Designing an antibody Fv against KhpA

The target was the RNA-binding protein KhpA from Marinococcus: MKSFAYIILERIVDYPDDINMTESEENGRLLIEVRVHPEDAGKVIGRQGKTIQAVRTLLQAKASAEGKNVRLTLLNDQK

The starting Fv, with heavy (H:) and light (L:) chains each numbered sequentially, was: VH: QVQLQQPGSELVRPGASVKLSCKASGYTVNNYATHWVKQRPGQGLEWIGNIRAFIDSTNYNEKFKRKATLTVDTSSNTAYMELSSLTSEDSAVYFCTVLSRGYWGQGTSVTVSS VL: DVVMTQTPLSLPVSLGDQASISCRSSQSLLNDNGVTLLHWYLQKPGQSPKLLIYKVSKRFSGVPDRFSGSGSGTDFTLKISRVEAEDLGVYFCSQDQQRPITFGGGTKLEIK

The predicted pose of the binder on its target:
Amino acid sequence: MKSFAYIILERIVDYPDDINMTESEENGRLLIEVRVHPEDAGKVIGRQGKTIQAVRTLLQAKASAEGKNVRLTLLNDQK
Amino acid sequence: QVQLQQPGSELVRPGASVKLSCKASGYTVNNYATHWVKQRPGQGLEWIGNIRAFIDSTNYNEKFKRKATLTVDTSSNTAYMELSSLTSEDSAVYFCTVLSRGYWGQGTSVTVSS
Amino acid sequence: DVVMTQTPLSLPVSLGDQASISCRSSQSLLNDNGVTLLHWYLQKPGQSPKLLIYKVSKRFSGVPDRFSGSGSGTDFTLKISRVEAEDLGVYFCSQDQQRPITFGGGTKLEIK
């Protein structure tokens, strides 16, 4: 699931080399936590959160096809 | 404050190998790609490659693919570059850098001498 | 590989002059989202390169506003409106749009 998220984010950001992700699993729920370059955070979120919601929707579709749930969180605490 | 600490110089013999260190402080080495750059006098700057320790990904300039090996030790927060089969053409200053953030080490001057 | 060509190789100036350095890429650096990863560095003798300008025209933190970058596609320019002694050294452009990352050959800014 992490690799699929990376492919999507790579097309959005300016600094793909600075995409950082963790993936963990809790009772069939996948948690993907993402950090990107500080200048890319706004691009990942998008206007009114539309971009990050589209990414979440794609991840949820893939996870559902595998019988799992997924949650994506953007952890950019450096602004 | 961010620092990338590199040893100042290495003197090595032709045919040997050397492992150059780049100790990061002020950030976690997994957070950003570490790049390596070669500078010979009069030759400008050449990108050797990078390592993204978080996803275990290395990317090499084809020119250096058989010369350099990039690794990271996350427990010591240190990036490494090993240069093998050294020749006089490998005598240069080697920088580690986080290009996207403008962080640069001060460089290690490698001299290959018989 | 994207070849980055800088001109001039040497640029003698007097303090207070305007300086202009050209960087030309062998391929367009424009991507689908209109972003160009073209950067400028200054390297003083015995030091590492220091980032001055990123993404063509954005000044890096702490860089004086006498430095400006412009250009698009294949042609890029760094300007220094009033050269000071601390500006002397070798300037490099670089591109991070395509792998391998490549650098211009450098322009030495020096006092005439």

All structures and binding outcomes here were computed rather than measured.

The first variant paired H:Phe54Val in CDR-H2 with L:Asp32Asn in CDR-L1, and computed binding went up. The phenylalanine had lain across Asn20, Met21 and Thr22 of the target (whose residues carry no prefix), while the smaller valine rested on Asn20 alone. L:Asn32 gave up the aspartate's salt bridge to Arg11. Meanwhile, H:Asn30 gained a backbone hydrogen bond to Asn20, and H:Asn31 engaged Arg35. Those gains may have outweighed the losses, though neither mutation could be credited alone. This became the parent sequence.

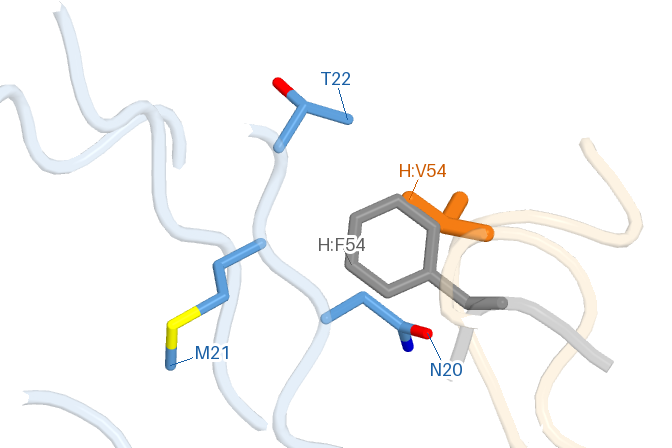
H:Phe54Val beside Asn20, Met21 and Thr22, with the old side chain in gray, the new one in orange and target residues in blue. Throughout, dashed lines are the polar contacts of just the one model drawn; a bond that most other predictions lack is treated as absent in the text.

H:Asn30Thr, in CDR-H1, was predicted to be highly damaging. The backbone hydrogen bond from this position to Asn20 disappeared, and neighboring H:Asn31 lost Arg35. New bonds to Asp17 did not compensate. Threonine branches close to the backbone and may have disfavored the loop shape that asparagine allowed.

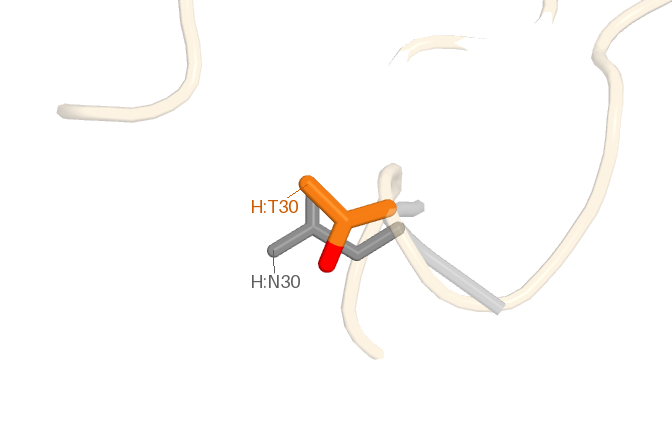
H:Asn30Thr, with the old binder laid onto the new pose and no target residue near enough to draw.

L:Leu37Met, in CDR-L1, was predicted to be beneficial. Leucine had only grazed Asp14 and Tyr15, whereas the longer, more flexible methionine packed against both. L:Asn31 and L:Asn33 also formed hydrogen bonds to Asp14, and L:Asn33 reached the Ile12 backbone. The extra reach probably helped seat CDR-L1 against this target loop, and the methionine was carried forward.

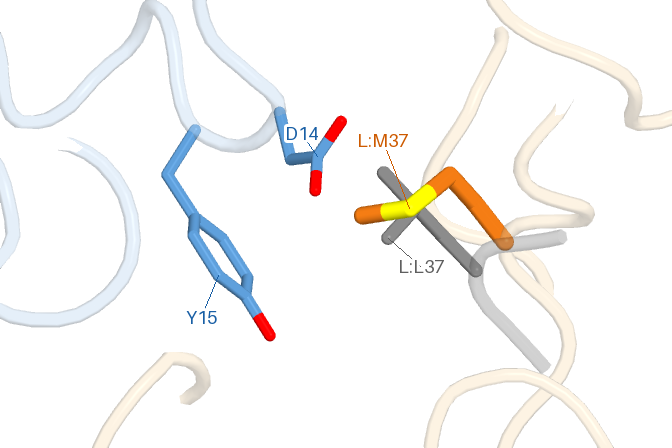
L:Leu37Met with target Asp14 and Tyr15.

Combining H:Tyr32Asp in CDR-H1 with the framework mutation L:Tyr54Leu gave a much poorer predicted binder. H:Tyr32 had packed on Asp18, and its replacement put one negative charge beside another. L:Tyr54 had packed and hydrogen-bonded with Glu39, but leucine, lacking a hydroxyl, made only glancing contact. H:Arg52 also lost Tyr6. Either mutation could have been costly.

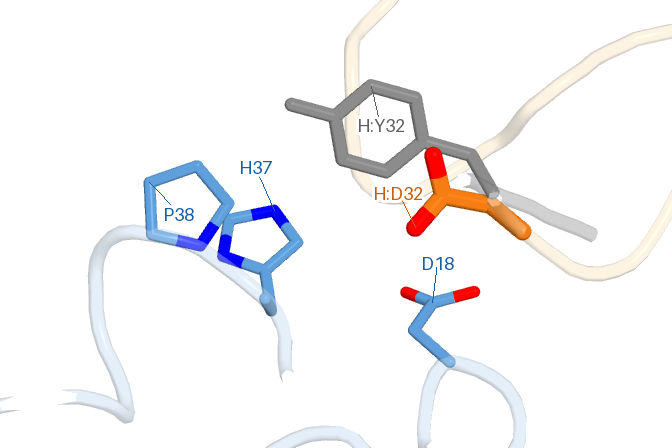
H:Tyr32Asp near target Asp18, His37 and Pro38.

H:Asn31Ile, in CDR-H1, was predicted to be neutral. Isoleucine could not keep the hydrogen bond to Arg35, but it still packed there and preserved the backbone bond to Asn20. The polar contact with Arg35 therefore seemed dispensable. The parent sequence stayed as it was.

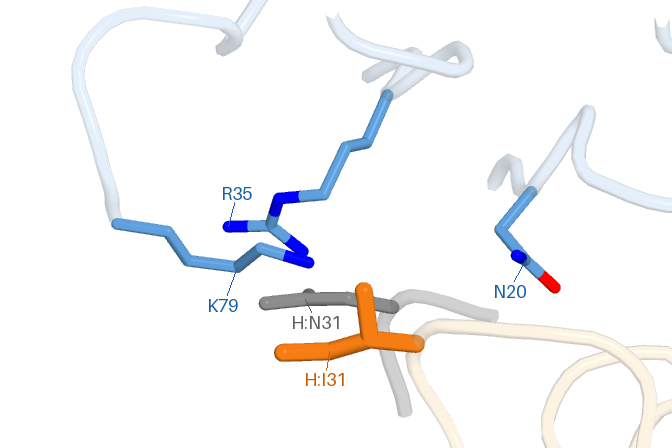
H:Asn31Ile with target Asn20, Arg35 and Lys79.

With H:Asn31Asp and L:Asn31Gln, one in each chain's first CDR, computed binding went down. The aspartate hydrogen-bonded to Asn20 but no longer touched Arg35. The glutamine lost the asparagine's bond to Asp14, and L:Asn33 let go of Ile12 and Asp14 too. One extra methylene may have been enough to upset that network, although the pairing left the cause uncertain.

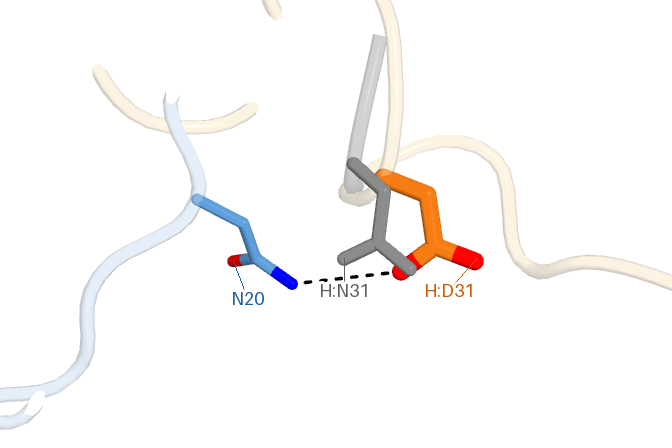
H:Asn31Asp beside target Asn20, with the old binder laid onto the new pose.

On its own, L:Tyr54His in the framework was predicted to be deleterious. Histidine can hydrogen-bond, but it is shorter than tyrosine, and it merely brushed Tyr15 and Glu39. New packing between H:Ile55 and Met21 did not offset the lost bond and packing at Glu39. As with leucine, the replacement apparently lacked the reach of tyrosine's ring and hydroxyl.

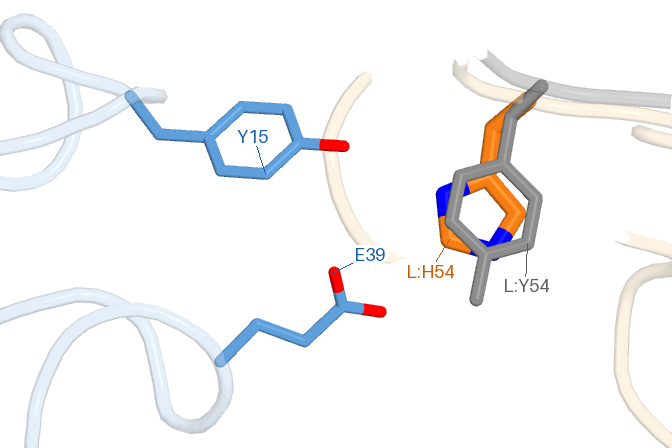
L:Tyr54His with target Tyr15 and Glu39.

The next variant carried H:Ser100Thr in CDR-H3 and L:Asn32Trp in CDR-L1, and computed binding fell sharply. Threonine kept serine's packing on Tyr15 and hydrogen bond to Asp18, and added packing on Asp18, but lost the backbone bond to His37. Tryptophan, like asparagine, scarcely met Arg11. These modest contact changes did not explain so large a drop.

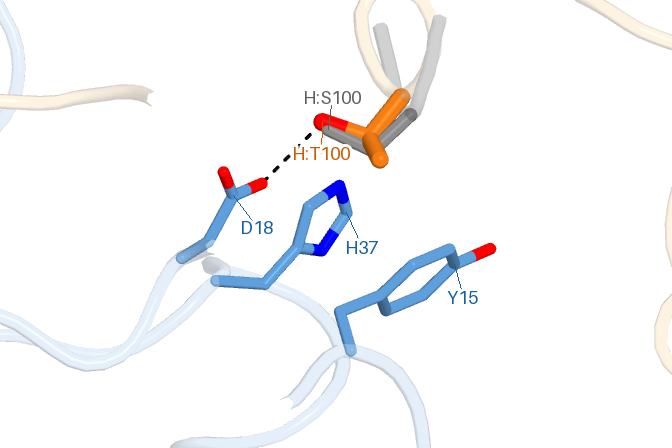
H:Ser100Thr among target Tyr15, Asp18 and His37.

H:Ala33Gln, in CDR-H1, made a far poorer predicted binder. Alanine had packed on Asp17 while its backbone bonded to Asp18. Glutamine kept the packing and reached Tyr6, but the Asp18 bond vanished. H:Asn50 lost its bond to Asp17, and H:Arg52 lost both its Tyr6 bond and its Asp17 packing. The longer side chain seemed to crowd out its own neighbors.

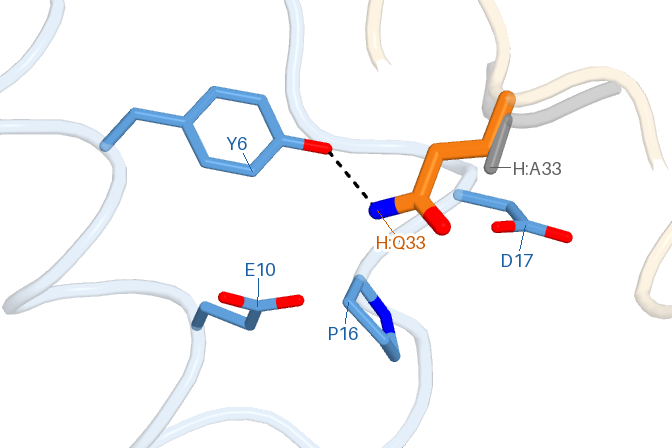
H:Ala33Gln near target Tyr6, Glu10, Pro16 and Asp17, with the old binder laid onto the new pose.

H:Val54Ser in CDR-H2, together with L:Asn32Glu in CDR-L1, was predicted to be damaging. Serine kept valine's packing on Asn20 and added hydrogen bonds to Asn20 and Lys2, while glutamate formed a salt bridge to Arg11. However, H:Tyr32 no longer packed on Asp18. Polar groups must shed water to pair up, so the added contacts may have been worth less than they appeared.

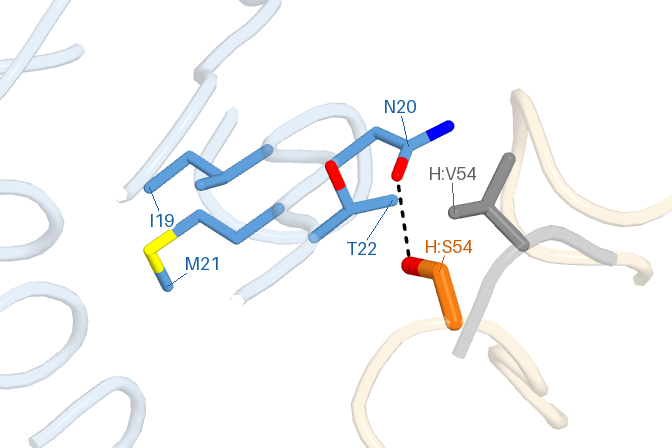
H:Val54Ser alongside target Ile19, Asn20, Met21 and Thr22.

L:Asn32Thr, in CDR-L1, was predicted to be tolerated, leaving computed binding about level. Threonine hydrogen-bonded to the backbone of Arg11, a residue the asparagine had hardly reached. Either small, uncharged side chain seemed adequate here, and the mutation was not adopted.

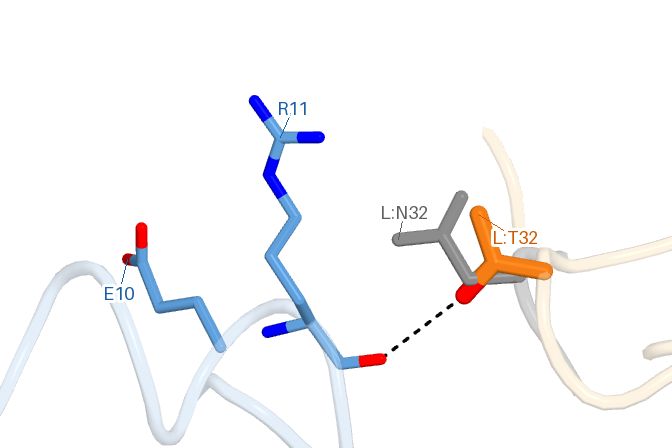
L:Asn32Thr near target Glu10 and Arg11.

Pairing H:Arg52Val in CDR-H2 with L:Lys55Asn in CDR-L2 was predicted to be strongly deleterious. The arginine had packed on Tyr6 and Asp17 and bonded to Tyr6 and the backbones of Pro16 and Ile19; valine kept only the Tyr6 packing. The lysine had packed on Asp14 and Tyr15 and formed salt bridges with Asp14 and Glu39, despite the nearby positive charge of Lys43. Asparagine offered just a hydrogen bond to Tyr15. Removing long, positive side chains from this acidic surface was the likely problem, though their shares could not be separated.

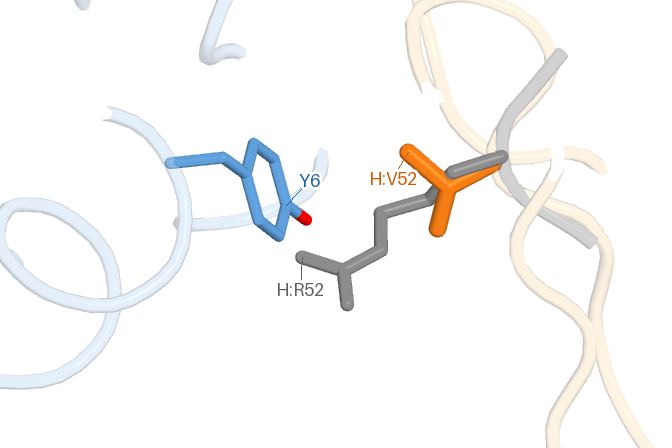
H:Arg52Val beside target Tyr6, with the old binder laid onto the new pose.

With L:Met37Thr in CDR-L1, computed binding went down steeply. The short threonine made no lasting target contact where methionine had packed on Asp14 and Tyr15, and the hydrogen bonds from L:Asn31 and L:Asn33 went as well. This mirrored the leucine result, supporting the idea that reach at this position held the surrounding loop in place.

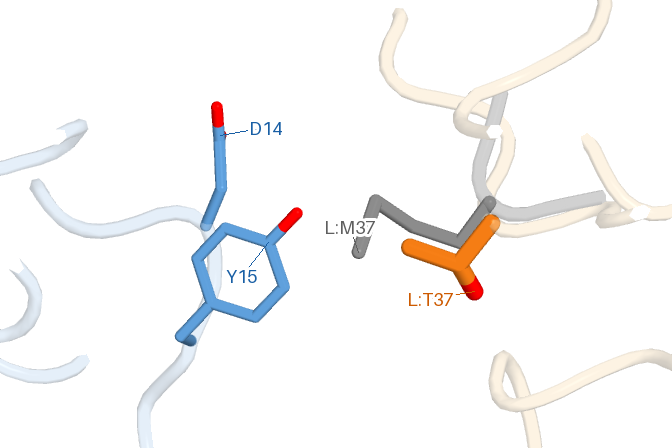
L:Met37Thr with target Asp14 and Tyr15.

H:Asn31Asp combined with H:Ala33Gly, both in CDR-H1, was predicted to be advantageous. The aspartate again bonded to Asn20 and left Arg35. Glycine traded alanine's packing on Asp17 and bond to Asp18 for a backbone-to-backbone hydrogen bond with Asp17. H:Arg52 gained salt bridges to Glu10 and Asp17, and the H:Val54 backbone bonded to Lys2. Removing the methyl group may have allowed a closer fit, but glycine was never tested alone. Both mutations entered the parent sequence.

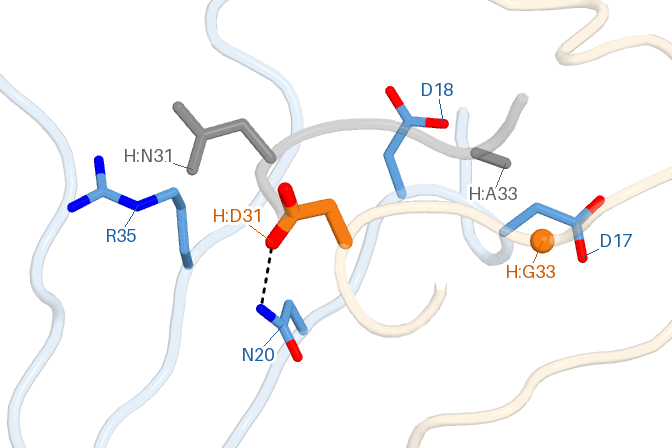
H:Asn31Asp and H:Ala33Gly with target Asp17, Asp18, Asn20 and Arg35.

A variant with H:His35Arg in CDR-H1 and L:Asn31Tyr in CDR-L1 was a much poorer predicted binder. Arginine turned the histidine's hydrogen bond with Asp17 into a salt bridge, but tyrosine lost the bond to Asp14, and L:Asn33 came away from Ile12, Asp14 and Lys43. The unraveling resembled that seen with L:Gln31, although a bulky arginine near Asp17 could also have contributed.

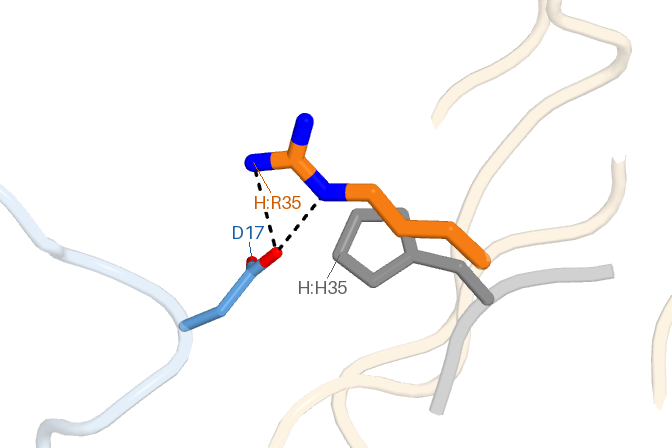
H:His35Arg beside target Asp17.

Computed binding declined with L:Asn32Asp in CDR-L1 plus L:Lys58Glu in CDR-L2. The aspartate restored the original salt bridge to Arg11 in place of a hydrogen bond that the asparagine now made to its backbone. Lysine had been at the edge of Glu39, and glutamate found no stable partner. H:Val54 also lost packing on Tyr6. Added negative charge may have been unwelcome near so acidic a surface.

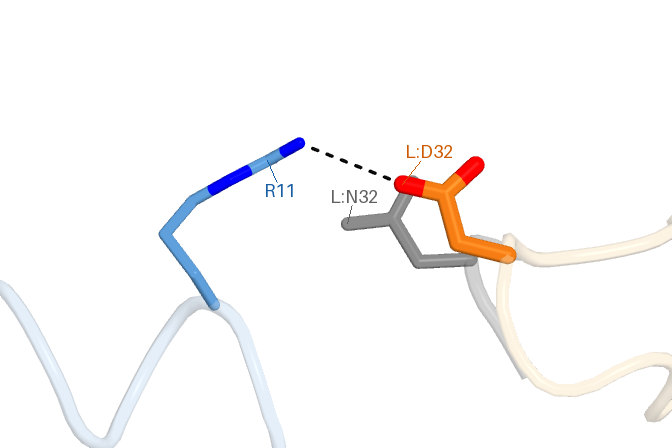
L:Asn32Asp beside target Arg11.

H:Gly33Met in CDR-H1 with L:Asn31Asp in CDR-L1 was predicted to be severely damaging. No reliable bound structure emerged, so the new contacts could not be read. In the parent sequence, these positions had bonded to Asp17 and Asp14, respectively. Methionine plausibly crowded the first site, and aspartate may have been repelled at the second.

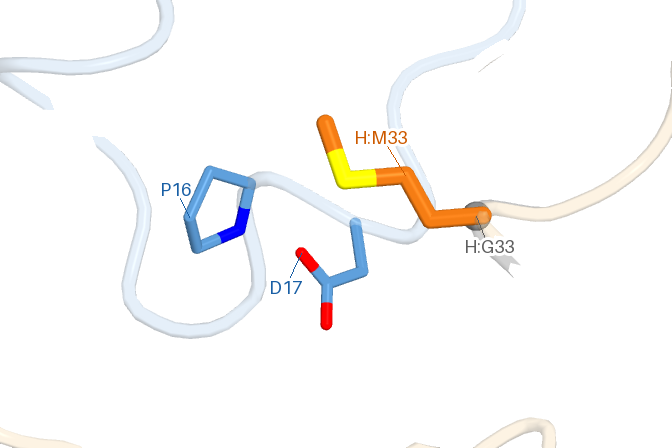
H:Gly33Met near target Pro16 and Asp17.

The best design overall carried H:Asn31Asp, H:Ala33Gly, H:Phe54Val, L:Asp32Asn and L:Leu37Met. It was a far better predicted binder than the starting Fv, with a confidently modelled interface.

Its sequence was: VH: QVQLQQPGSELVRPGASVKLSCKASGYTVNDYGTHWVKQRPGQGLEWIGNIRAVIDSTNYNEKFKRKATLTVDTSSNTAYMELSSLTSEDSAVYFCTVLSRGYWGQGTSVTVSS VL: DVVMTQTPLSLPVSLGDQASISCRSSQSLLNNNGVTMLHWYLQKPGQSPKLLIYKVSKRFSGVPDRFSGSGSGTDFTLKISRVEAEDLGVYFCSQDQQRPITFGGGTKLEIK

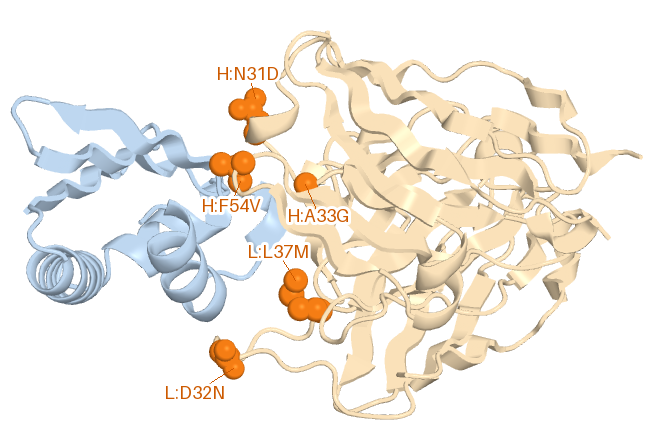
The final complex, with the target in pale blue, the binder in pale orange and side chains that differ from the start as orange spheres.

The predictions favor a binder that surrounds the target's acidic stretch from Asp14 to Asp18 with hydrogen-bond donors and well-placed positive charges. At Asp17, that means a very small residue at H:33, supported by H:His35, H:Asn50, H:Arg52 and L:Arg99, with H:Arg52 also reaching Tyr6 and Glu10. Asp18 is met by H:Tyr32, H:Ser100 and H:Arg101. Around Asp14 and Tyr15, the preference is for a long, flexible methionine at L:37, asparagines at L:31 and L:33, and L:Lys55, which shares Glu39 with L:Tyr54. Near Asn20, the models favor keeping H:Asn30 and a compact hydrophobic residue at H:54, while H:31 is more forgiving.

They disfavor long side chains at H:33, shorter ones at L:37 or L:54, and threonine at H:30. Paired mutations also suggest, less certainly, avoiding changes to L:Asn31, the loss of H:Arg52 or L:Lys55, and acids facing Asp14 or Asp18. At L:32 a small, uncharged residue appears sufficient, since neither variant that restored the salt bridge to Arg11 improved computed binding.